# A minibinder against two loops of a DUF2480 family protein

The binder covered a surface formed mainly by two loops of its target, a DUF2480 family protein from Cyclobacteriaceae. One loop presented hydrophobic side chains and an arginine, and the other an aspartate and an isoleucine. The binder, a helical protein of 78 residues, met them with its third and fourth helices.

Target sequence: MSEIVNRVASSPIITIDLETFYREEERVGFDLKEFLFQELVLREKEFRADLNKIDWDQYKGKLVAIFCSADAIVPNWAFMLVGTYLSKAGVEFVIGGMDDLEQYLFEKAISQVNPRDYENRPVVIKGCSKYPVPLYAYGRIQSIIQPYAKSIMYGEPCSTVPLYKAPK

Starting binder sequence: DEELIERLEKGDPREQLDEVREYLKRKYGKDDEENDDIIDEFFDYWREYFRSHPRLNEEQREYFIRLLRRLLRILESR

Predicted starting complex, target first:
């Protein structure tokens, strides 16, 4: 009888699981709404004074999104000023919403990928099940690896949707 | 102030921005430093916004007018 070799275990197929890039730190929003004059506009001197009263060390070890939830006038410098305090405290942040924070975190992680690791290999990009992986991340990893990969599939190694095959 | 809004809705608000700003500073900002500051912060924002958006669509025009009406209400109530 022929011997059965576990072809999945010895396969040249590479699986990319974007959930391995998920950062587990607490996400915190910094909402400028609380600093607005009548939820319309910032007054610079009062805003600066209010920021100086904050204990910025409370954000250490967390991931921050800086935004304004009010339908209001918030100049770019105001978000950037909050960013200066967070940077001084060594805190990672984005200027944007919670979705922008997730996109930033995945972009940062994906930028560390060496696409040559996928040279002439069949690749499966695994669907997410546990963590919320933004659709941005799927497109980004695809765009990085497609110039090198032999093929790209979506799903699990045994149950895939073919997407791309390199020309010979 | 209704006449001001009506003019802004008909024309290009970018071209009228300085005129509207000075009108409001004269009417509400004279001898009221808080109002003067609020007007300056509002119009500094919109000057930068219009500079970075050389063509305004209908939504952007409506957004500007909507927030200007809120500013007027605040200034009038003081």
């Amino acid at each position: 009888m022929s011997e059965i070799v576990n072809r999945v275990a010895s396969s040249p197929i590479i699986t990319i699981d974007l959930e391995t890039f998920y950062r587990e730190e607490e996400r915190v929003g910094f909402d400028l709404k609380e600093f607005l004059f009548q939820e319309l506009v910032l007054r610079e001197k009062e805003f600066r004074a209010d920021l100086n009263k904050i204990d910025w060390d409370q954000y250490k070890g967390k991931l921050v999104a800086i935004f304004c939830s009010a339908d209001a006038i918030v100049p770019n410098w105001a978000f950037m000023l909050v960013g200066t305090y967070l940077s001084k405290a060594g805190v990672e942040f984005v200027i944007g919403g919670m979705d922008d924070l997730e996109q930033y975190l995945f972009e940062k992680a994906i930028s560390q990928v060496n696409p040559r690791d996928y040279e002439n290999r069949p690749v499966v990009i695994k669907g997410c099940s546990k963590y919320p992986v933004p659709l941005y991340a799927y497109g980004r990893i695809q765009s990085i690896i497609q110039p090198y990969a032999k093929s790209i599939m979506y799903g699990e190694p045994c149950s895939t949707v073919p997407l791309y095959k390199a020309p010979k | 102030d209704e006449e001001l809004i009506e003019r802004l809705e008909k024309g290009d608000p970018r071209e009228q921005l300085d005129e509207v700003r000075e009108y409001l500073k004269r009417k509400y900002g004279k001898d009221d430093e808080e109002n003067d500051d609020i007007i300056d912060e509002f119009f500094d924002y919109w000057r930068e916004y219009f500079r970075s958006h050389p063509r305004l669509n209908e939504e952007q025009r409506e957004y500007f007018i909507r927030l200007l009406r809120r500013l007027l209400r605040i200034l009038e109530s003081r």

All structures and binding outcomes here were predicted by computation, and none was measured. Each variant was built on the best design up to that point, called the reference, and compared with it.

## The target's Arg43 and Asp71

With D37S, the predicted association of the binder with the target seemed to deteriorate. Asp37, on the binder's third helix, had formed a salt bridge with the target's Arg43, whereas serine made no steady contact. Losing that charge pair was the likely cost, and the starting design remained the reference.

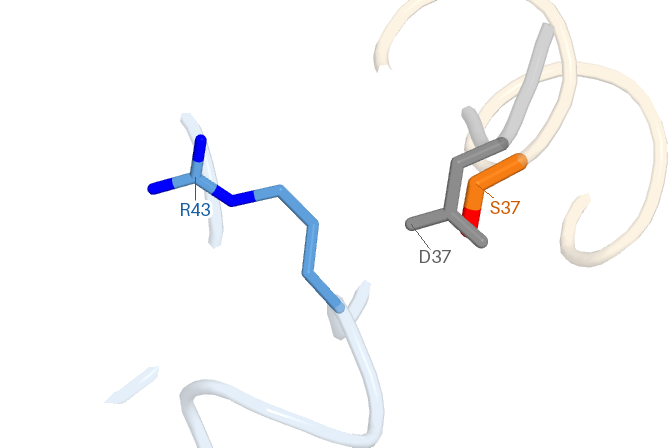
D37S beside the target's Arg43, with the old side chain in gray, the new one in orange and target residues in blue. Here and below, any dashes link polar atoms that lie close in one sampled model; some don't hold up in repeat predictions, and the text doesn't count them.

With L67N, on the fourth helix, the modelled binder held the target more firmly. Leucine had packed against the target's Leu40, Asp71 and Ile73. Asparagine kept the Leu40 contact and hydrogen-bonded to the backbone of Asp71, suggesting that a polar group suited this spot beside the loop's main chain.

The third helix also changed partners, which may have contributed. The binder's Glu41 replaced Asp37 in pairing with the target's Arg43, and its Ile38 packed against that arginine. Its Phe42 moved from the target's Ile73 to Leu40, and its Tyr45 also left Ile73. This variant became the reference.

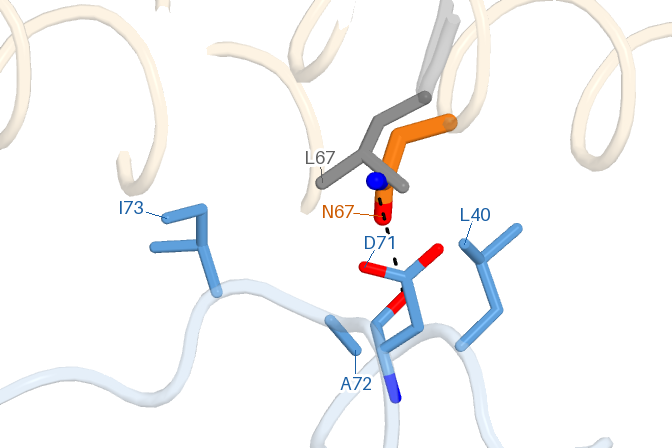
L67N with the target's Leu40, Asp71, Ala72 and Ile73.

## Around Ile73 and away from the interface

W46Q in the binder's third helix left predicted binding about as it was. Tryptophan had rested against the target's Ile73, which glutamine only grazed. The large ring apparently contributed little, and the reference was unchanged.

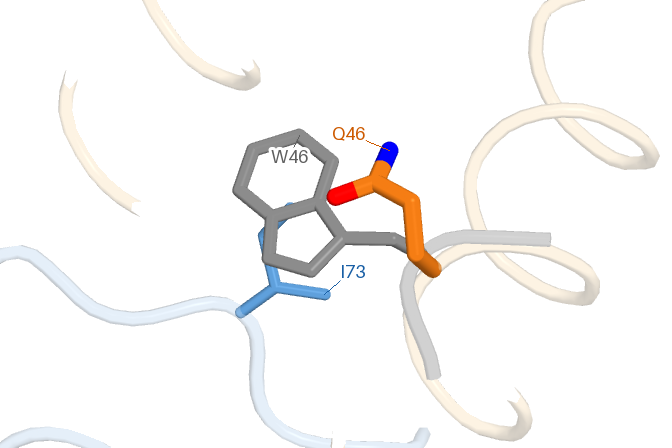
W46Q beside the target's Ile73.

With W46Q, S52Q and L72M together, the binder was expected to bind more tightly. Gln46 again only grazed the target's Ile73. Gln52, on the same helix, brushed the target's Asn76 where serine had made no steady contact, and position 72 on the fourth helix had no steady partner as leucine or methionine. Since W46Q alone had been neutral, the gain presumably required one or both of the other mutations, but the contacts did not explain it. All three were carried into the new reference.

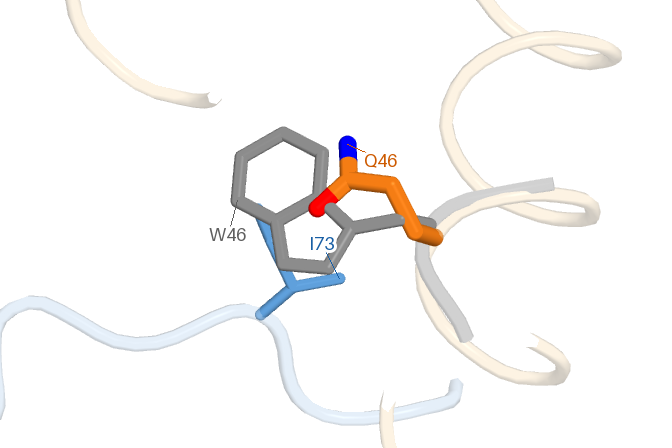
W46Q, one of the three mutations in this variant, beside the target's Ile73.

The R7K variant's predicted affinity probably stayed level with the reference. This first-helix position had no steady target contact with either side chain, and the exchange preserved its positive charge. The binder's Glu34 came close to the target's similarly charged Glu46, without evident penalty. The mutation was not kept.

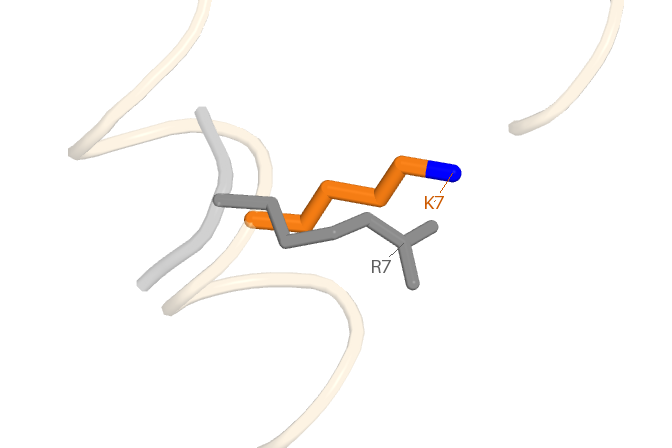
R7K, with no target residue near enough to be drawn.

## The ends of the fourth helix's binding face

With R78Y, the computed association seemed to weaken. The binder's C-terminal arginine, just beyond the fourth helix, had lain against the target's Phe37, while tyrosine found no steady partner. A rigid ring may have fitted this edge less readily than a flexible chain. The binder's Glu34 again approached the target's Glu46, but it had done so harmlessly with R7K. Arg78 stayed.

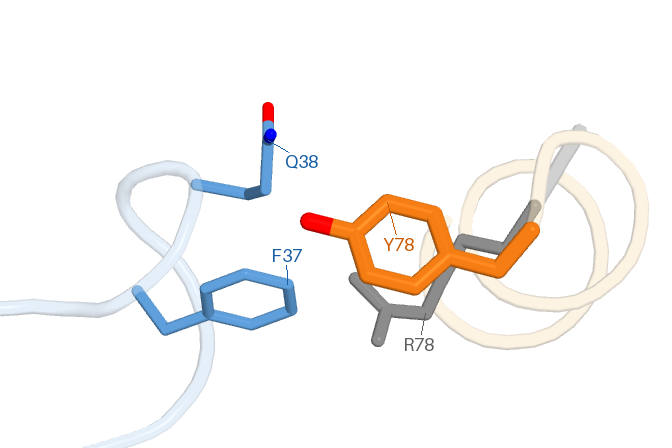
R78Y with the target's Phe37 and Gln38.

With R66D, the binder was predicted to hold the target about as firmly as before. Arg66, on the fourth helix, had formed a salt bridge with the target's Asp71, and aspartate made no steady contact. That even a charge reversal was tolerated suggested an exposed ion pair, worth little in competition with water. The reference stood.

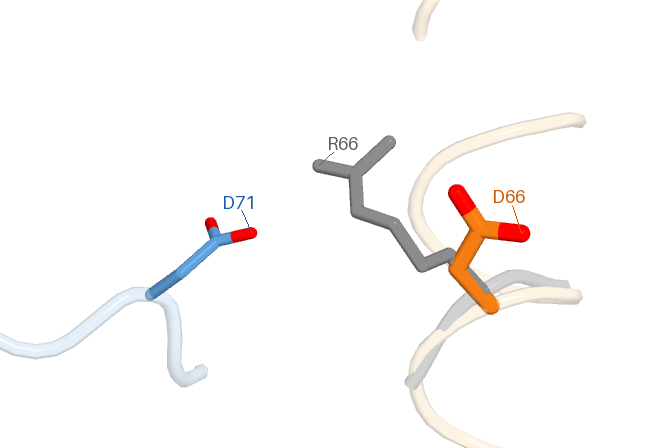
R66D beside the target's Asp71.

## The hydrophobic stretch from Leu40 to Leu42

L71Y in the binder greatly weakened predicted binding. Leu71, on the fourth helix, had packed against the target's Leu40. Tyrosine kept that contact and reached the target's Val41 as well, while the Glu34 approach to the target's Glu46 recurred. The contacts alone did not account for so large a loss, though a bulky ring with a hydroxyl may have crowded a space suited to leucine. The mutation was discarded.

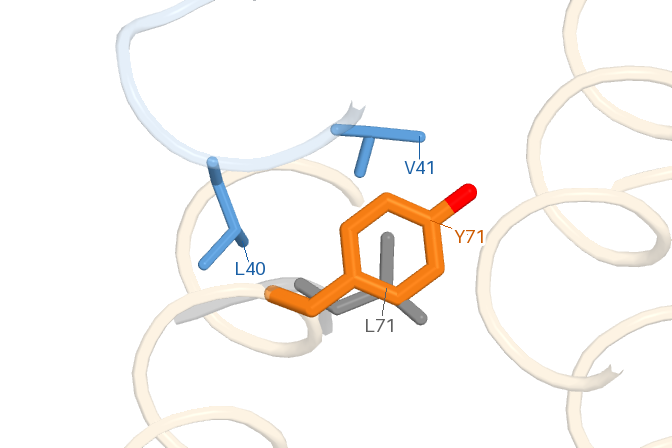
L71Y with the target's Leu40 and Val41.

With F42I, the binder was expected to bind far less tightly. Phe42, on the third helix, had packed against the target's Leu40 and Val41, and with isoleucine the complex could not be modelled with confidence. Isoleucine is hydrophobic too, but shorter and branched near the backbone, so the site probably depended on the reach and flat shape of the ring. Phe42 was retained.

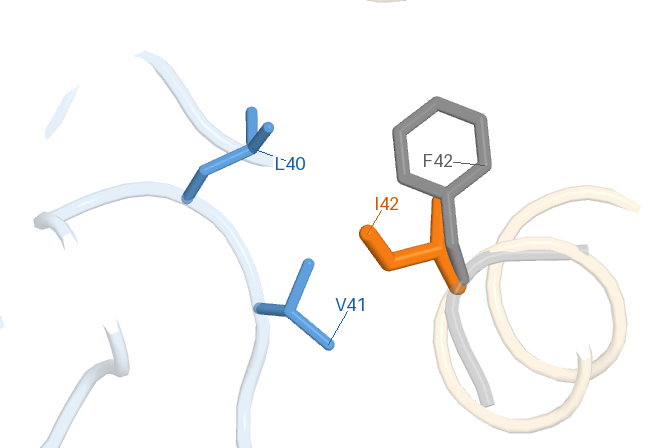
F42I, laid onto the earlier design's pose, with the target's Leu40 and Val41.

The Y45R variant's predicted affinity probably sank far below the reference. The binder's Tyr45, a turn further along, had hydrogen-bonded to the backbone of the target's Leu42 and packed against Leu42 and Pro75. Arginine reproduced these contacts, and the binder's Tyr63 gained a hydrogen bond to the backbone of the target's Ile73, so no lost contact explained the result. Plausibly, a charged, flexible side chain was a poor substitute for a ring between nonpolar neighbors. Tyrosine stayed.

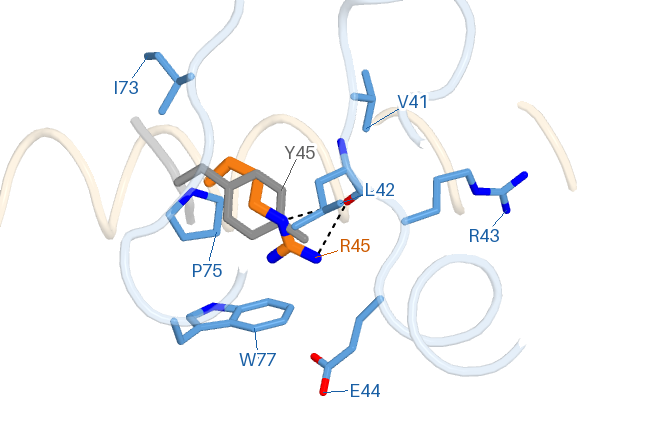
Y45R with the target's Val41, Leu42, Arg43, Glu44, Ile73, Pro75 and Trp77.

## The third helix along both loops

With E34H, the modelled association seemed to deteriorate. Glu34, early in the binder's third helix, had formed a salt bridge with the target's Arg43. Histidine, which carries no negative charge, made only glancing contact with that arginine and the target's Phe37. As with D37S, removing an acidic partner of Arg43 appeared costly, and the mutation was dropped.

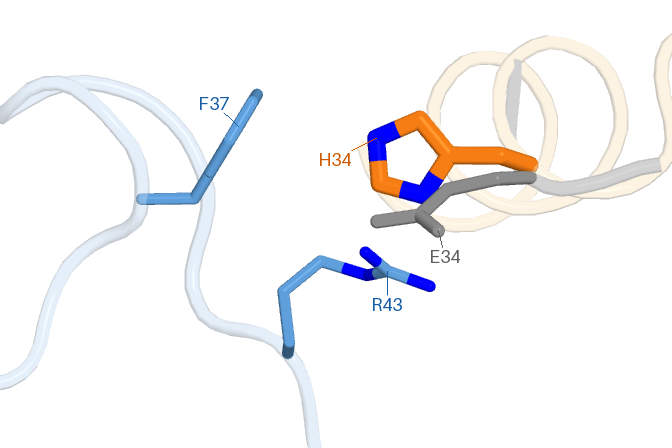
E34H with the target's Phe37 and Arg43.

With I38W, Y49L and N67Y together, the binder was predicted to hold the target far less firmly. In the reference, Ile38 had packed against the target's Phe37, Val41 and Arg43, Tyr49 against its Ile73, and Asn67 against its Leu40. The variant gave no reliable binding arrangement. Large rings at positions 38 and 67 could have crowded the interface, but no single mutation could be blamed, and none was kept.

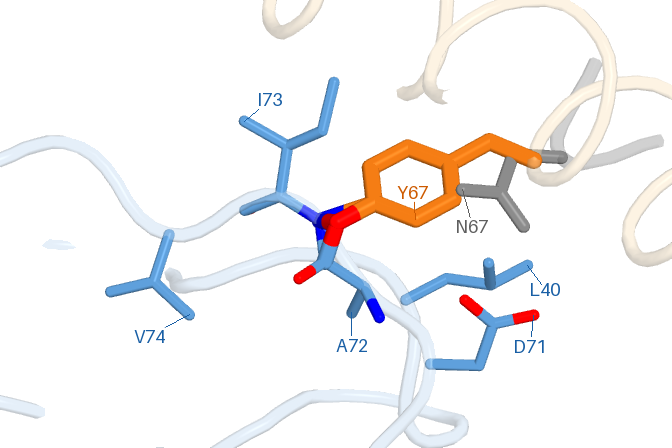
N67Y, one of the three mutations in this variant, with the target's Leu40, Asp71, Ala72, Ile73 and Val74.

Y49E in the binder's third helix left computed binding essentially unchanged. Glutamate packed against the target's Ile73 as tyrosine had, presumably through its methylene groups, so this contact did not seem to need a ring. Elsewhere, the binder's Tyr63 gained a hydrogen bond to the target's Asp71, and its Glu34 neared the target's Glu46. The reference kept Tyr49.

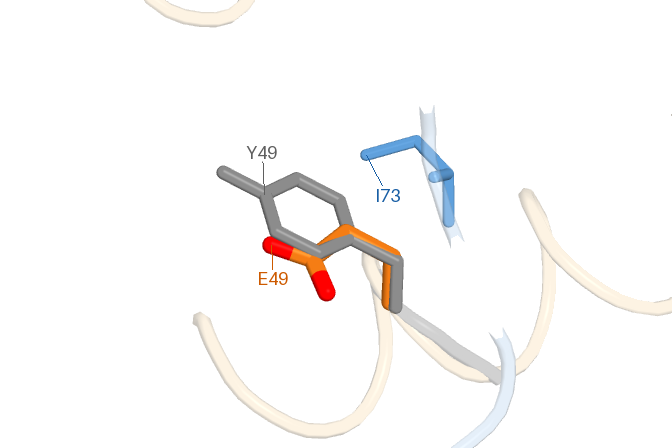
Y49E beside the target's Ile73.

## The loop from Asp71 to Ile73

With N67Q, the binder was expected to bind about as tightly. In the current reference, Asn67 packed against the target's Leu40 but no longer showed its backbone hydrogen bond. The longer glutamine touched Leu40 and the target's Asp71 and bonded to the latter's backbone, with no net benefit. Either amide seemed to suit the position, and asparagine stayed.

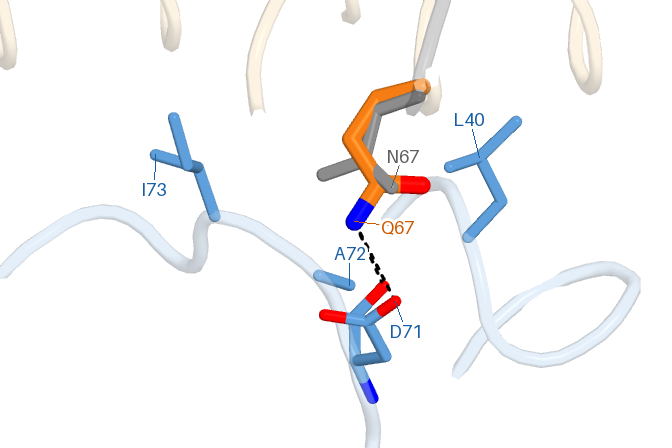
N67Q with the target's Leu40, Asp71, Ala72 and Ile73.

The Y63R variant's predicted affinity probably rose above the reference. Tyr63, on the binder's fourth helix, had packed against the target's Asp71 and Ile73 and hydrogen-bonded to the backbone of its Ala72. Arginine preserved the Ala72 bond and the Ile73 packing while forming a salt bridge with Asp71. The binder's Asn67 also regained its bond to the Asp71 backbone, although its Glu34 lay near the target's Glu46. Adding a complementary charge while keeping the loop engaged likely explained the gain, and this variant became the reference.

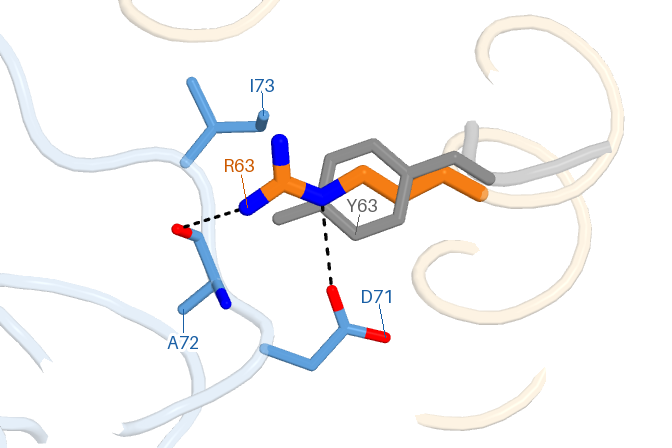
Y63R with the target's Asp71, Ala72 and Ile73.

## The margins at Phe37 and Asp71

With R78Q, the predicted association seemed to hold. Glutamine at the binder's C-terminus only brushed the target's Phe37, where arginine had packed against it. Taken with R78Y, this suggested that the position tolerated a flexible polar chain better than a ring and did not need a positive charge. The reference was unchanged.

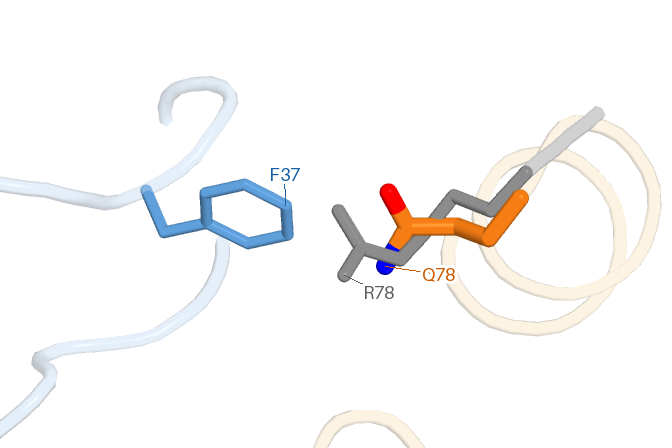
R78Q beside the target's Phe37.

With G29A, K30P and R78Q together, the modelled binder held the target about as firmly. Positions 29 and 30, at the end of the second helix and in the following loop, had no steady target contact before or after. Gln78 again made only light contact with the target's Phe37. Stiffening the backbone with alanine and proline brought no apparent advantage, and none of the three was adopted.

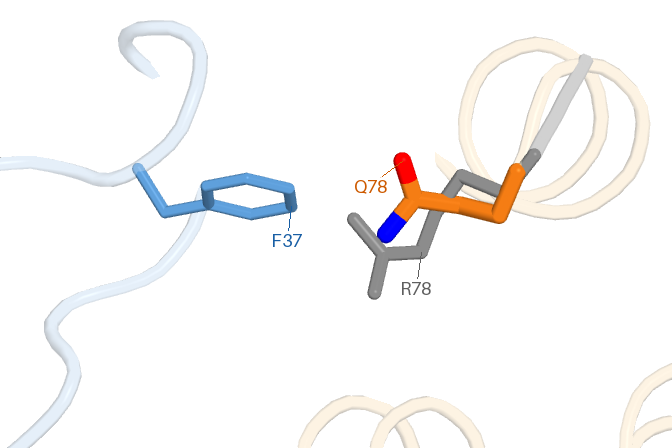
R78Q, one of the three mutations in this variant, beside the target's Phe37.

R66N in the binder left predicted binding much as it was. Asparagine gave up the salt bridge to the target's Asp71 and made no steady contact. The binder's Arg70 lost its hydrogen bond to the Asp71 backbone, while its Arg63 gained packing against that residue. As with R66D, the bridge from position 66 appeared dispensable, and the reference stood.

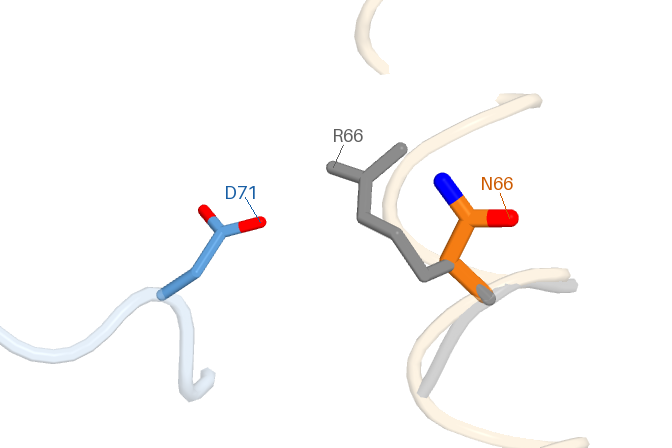
R66N beside the target's Asp71.

## What the target's surface asked of a binder

The best design was the Y63R variant, which also carried W46Q, S52Q, L67N and L72M. It was predicted to bind far better than the starting design, with a confidently modelled interface.

Final binder sequence: DEELIERLEKGDPREQLDEVREYLKRKYGKDDEENDDIIDEFFDYQREYFRQHPRLNEEQRERFIRNLRRLMRILESR

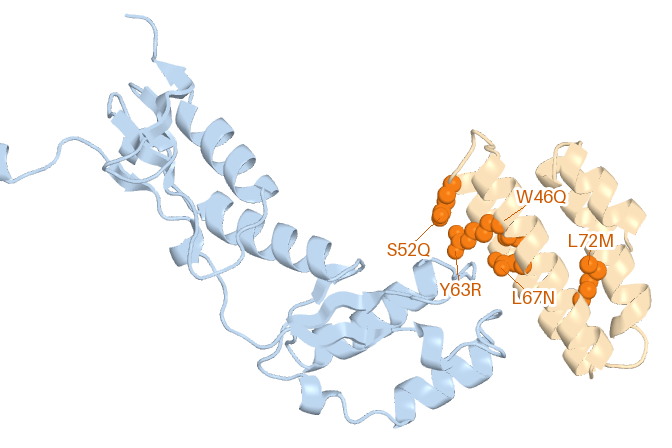
The final complex, with the target in pale blue, the binder in pale orange and the side chains that differ from the start as orange spheres.

The predictions favored closely fitted nonpolar packing over the target's Leu40, Val41, Leu42 and Pro75, supplied by the binder's Phe42, Tyr45 and Leu71. The binder's Ile38 and Ile74 extended that packing to the target's Phe37, and its Arg70 bonded to the backbone of both loops, although none of these three was varied alone.

Around this center, the predictions favored polar complementarity. The target's Arg43 was best met by acidic side chains, finally the binder's Glu34 and Glu41. The Asp71 loop preferred arginine at binder position 63 and an amide at 67, both able to hydrogen-bond to its backbone. Binder positions 46, 49 and 66 tolerated quite different side chains.

The changes to avoid, by these predictions, were removing an acidic partner of the target's Arg43, trading the rings at binder positions 42 and 45 for isoleucine and arginine respectively, placing tyrosine at 71 or 78, and combining I38W, Y49L and N67Y.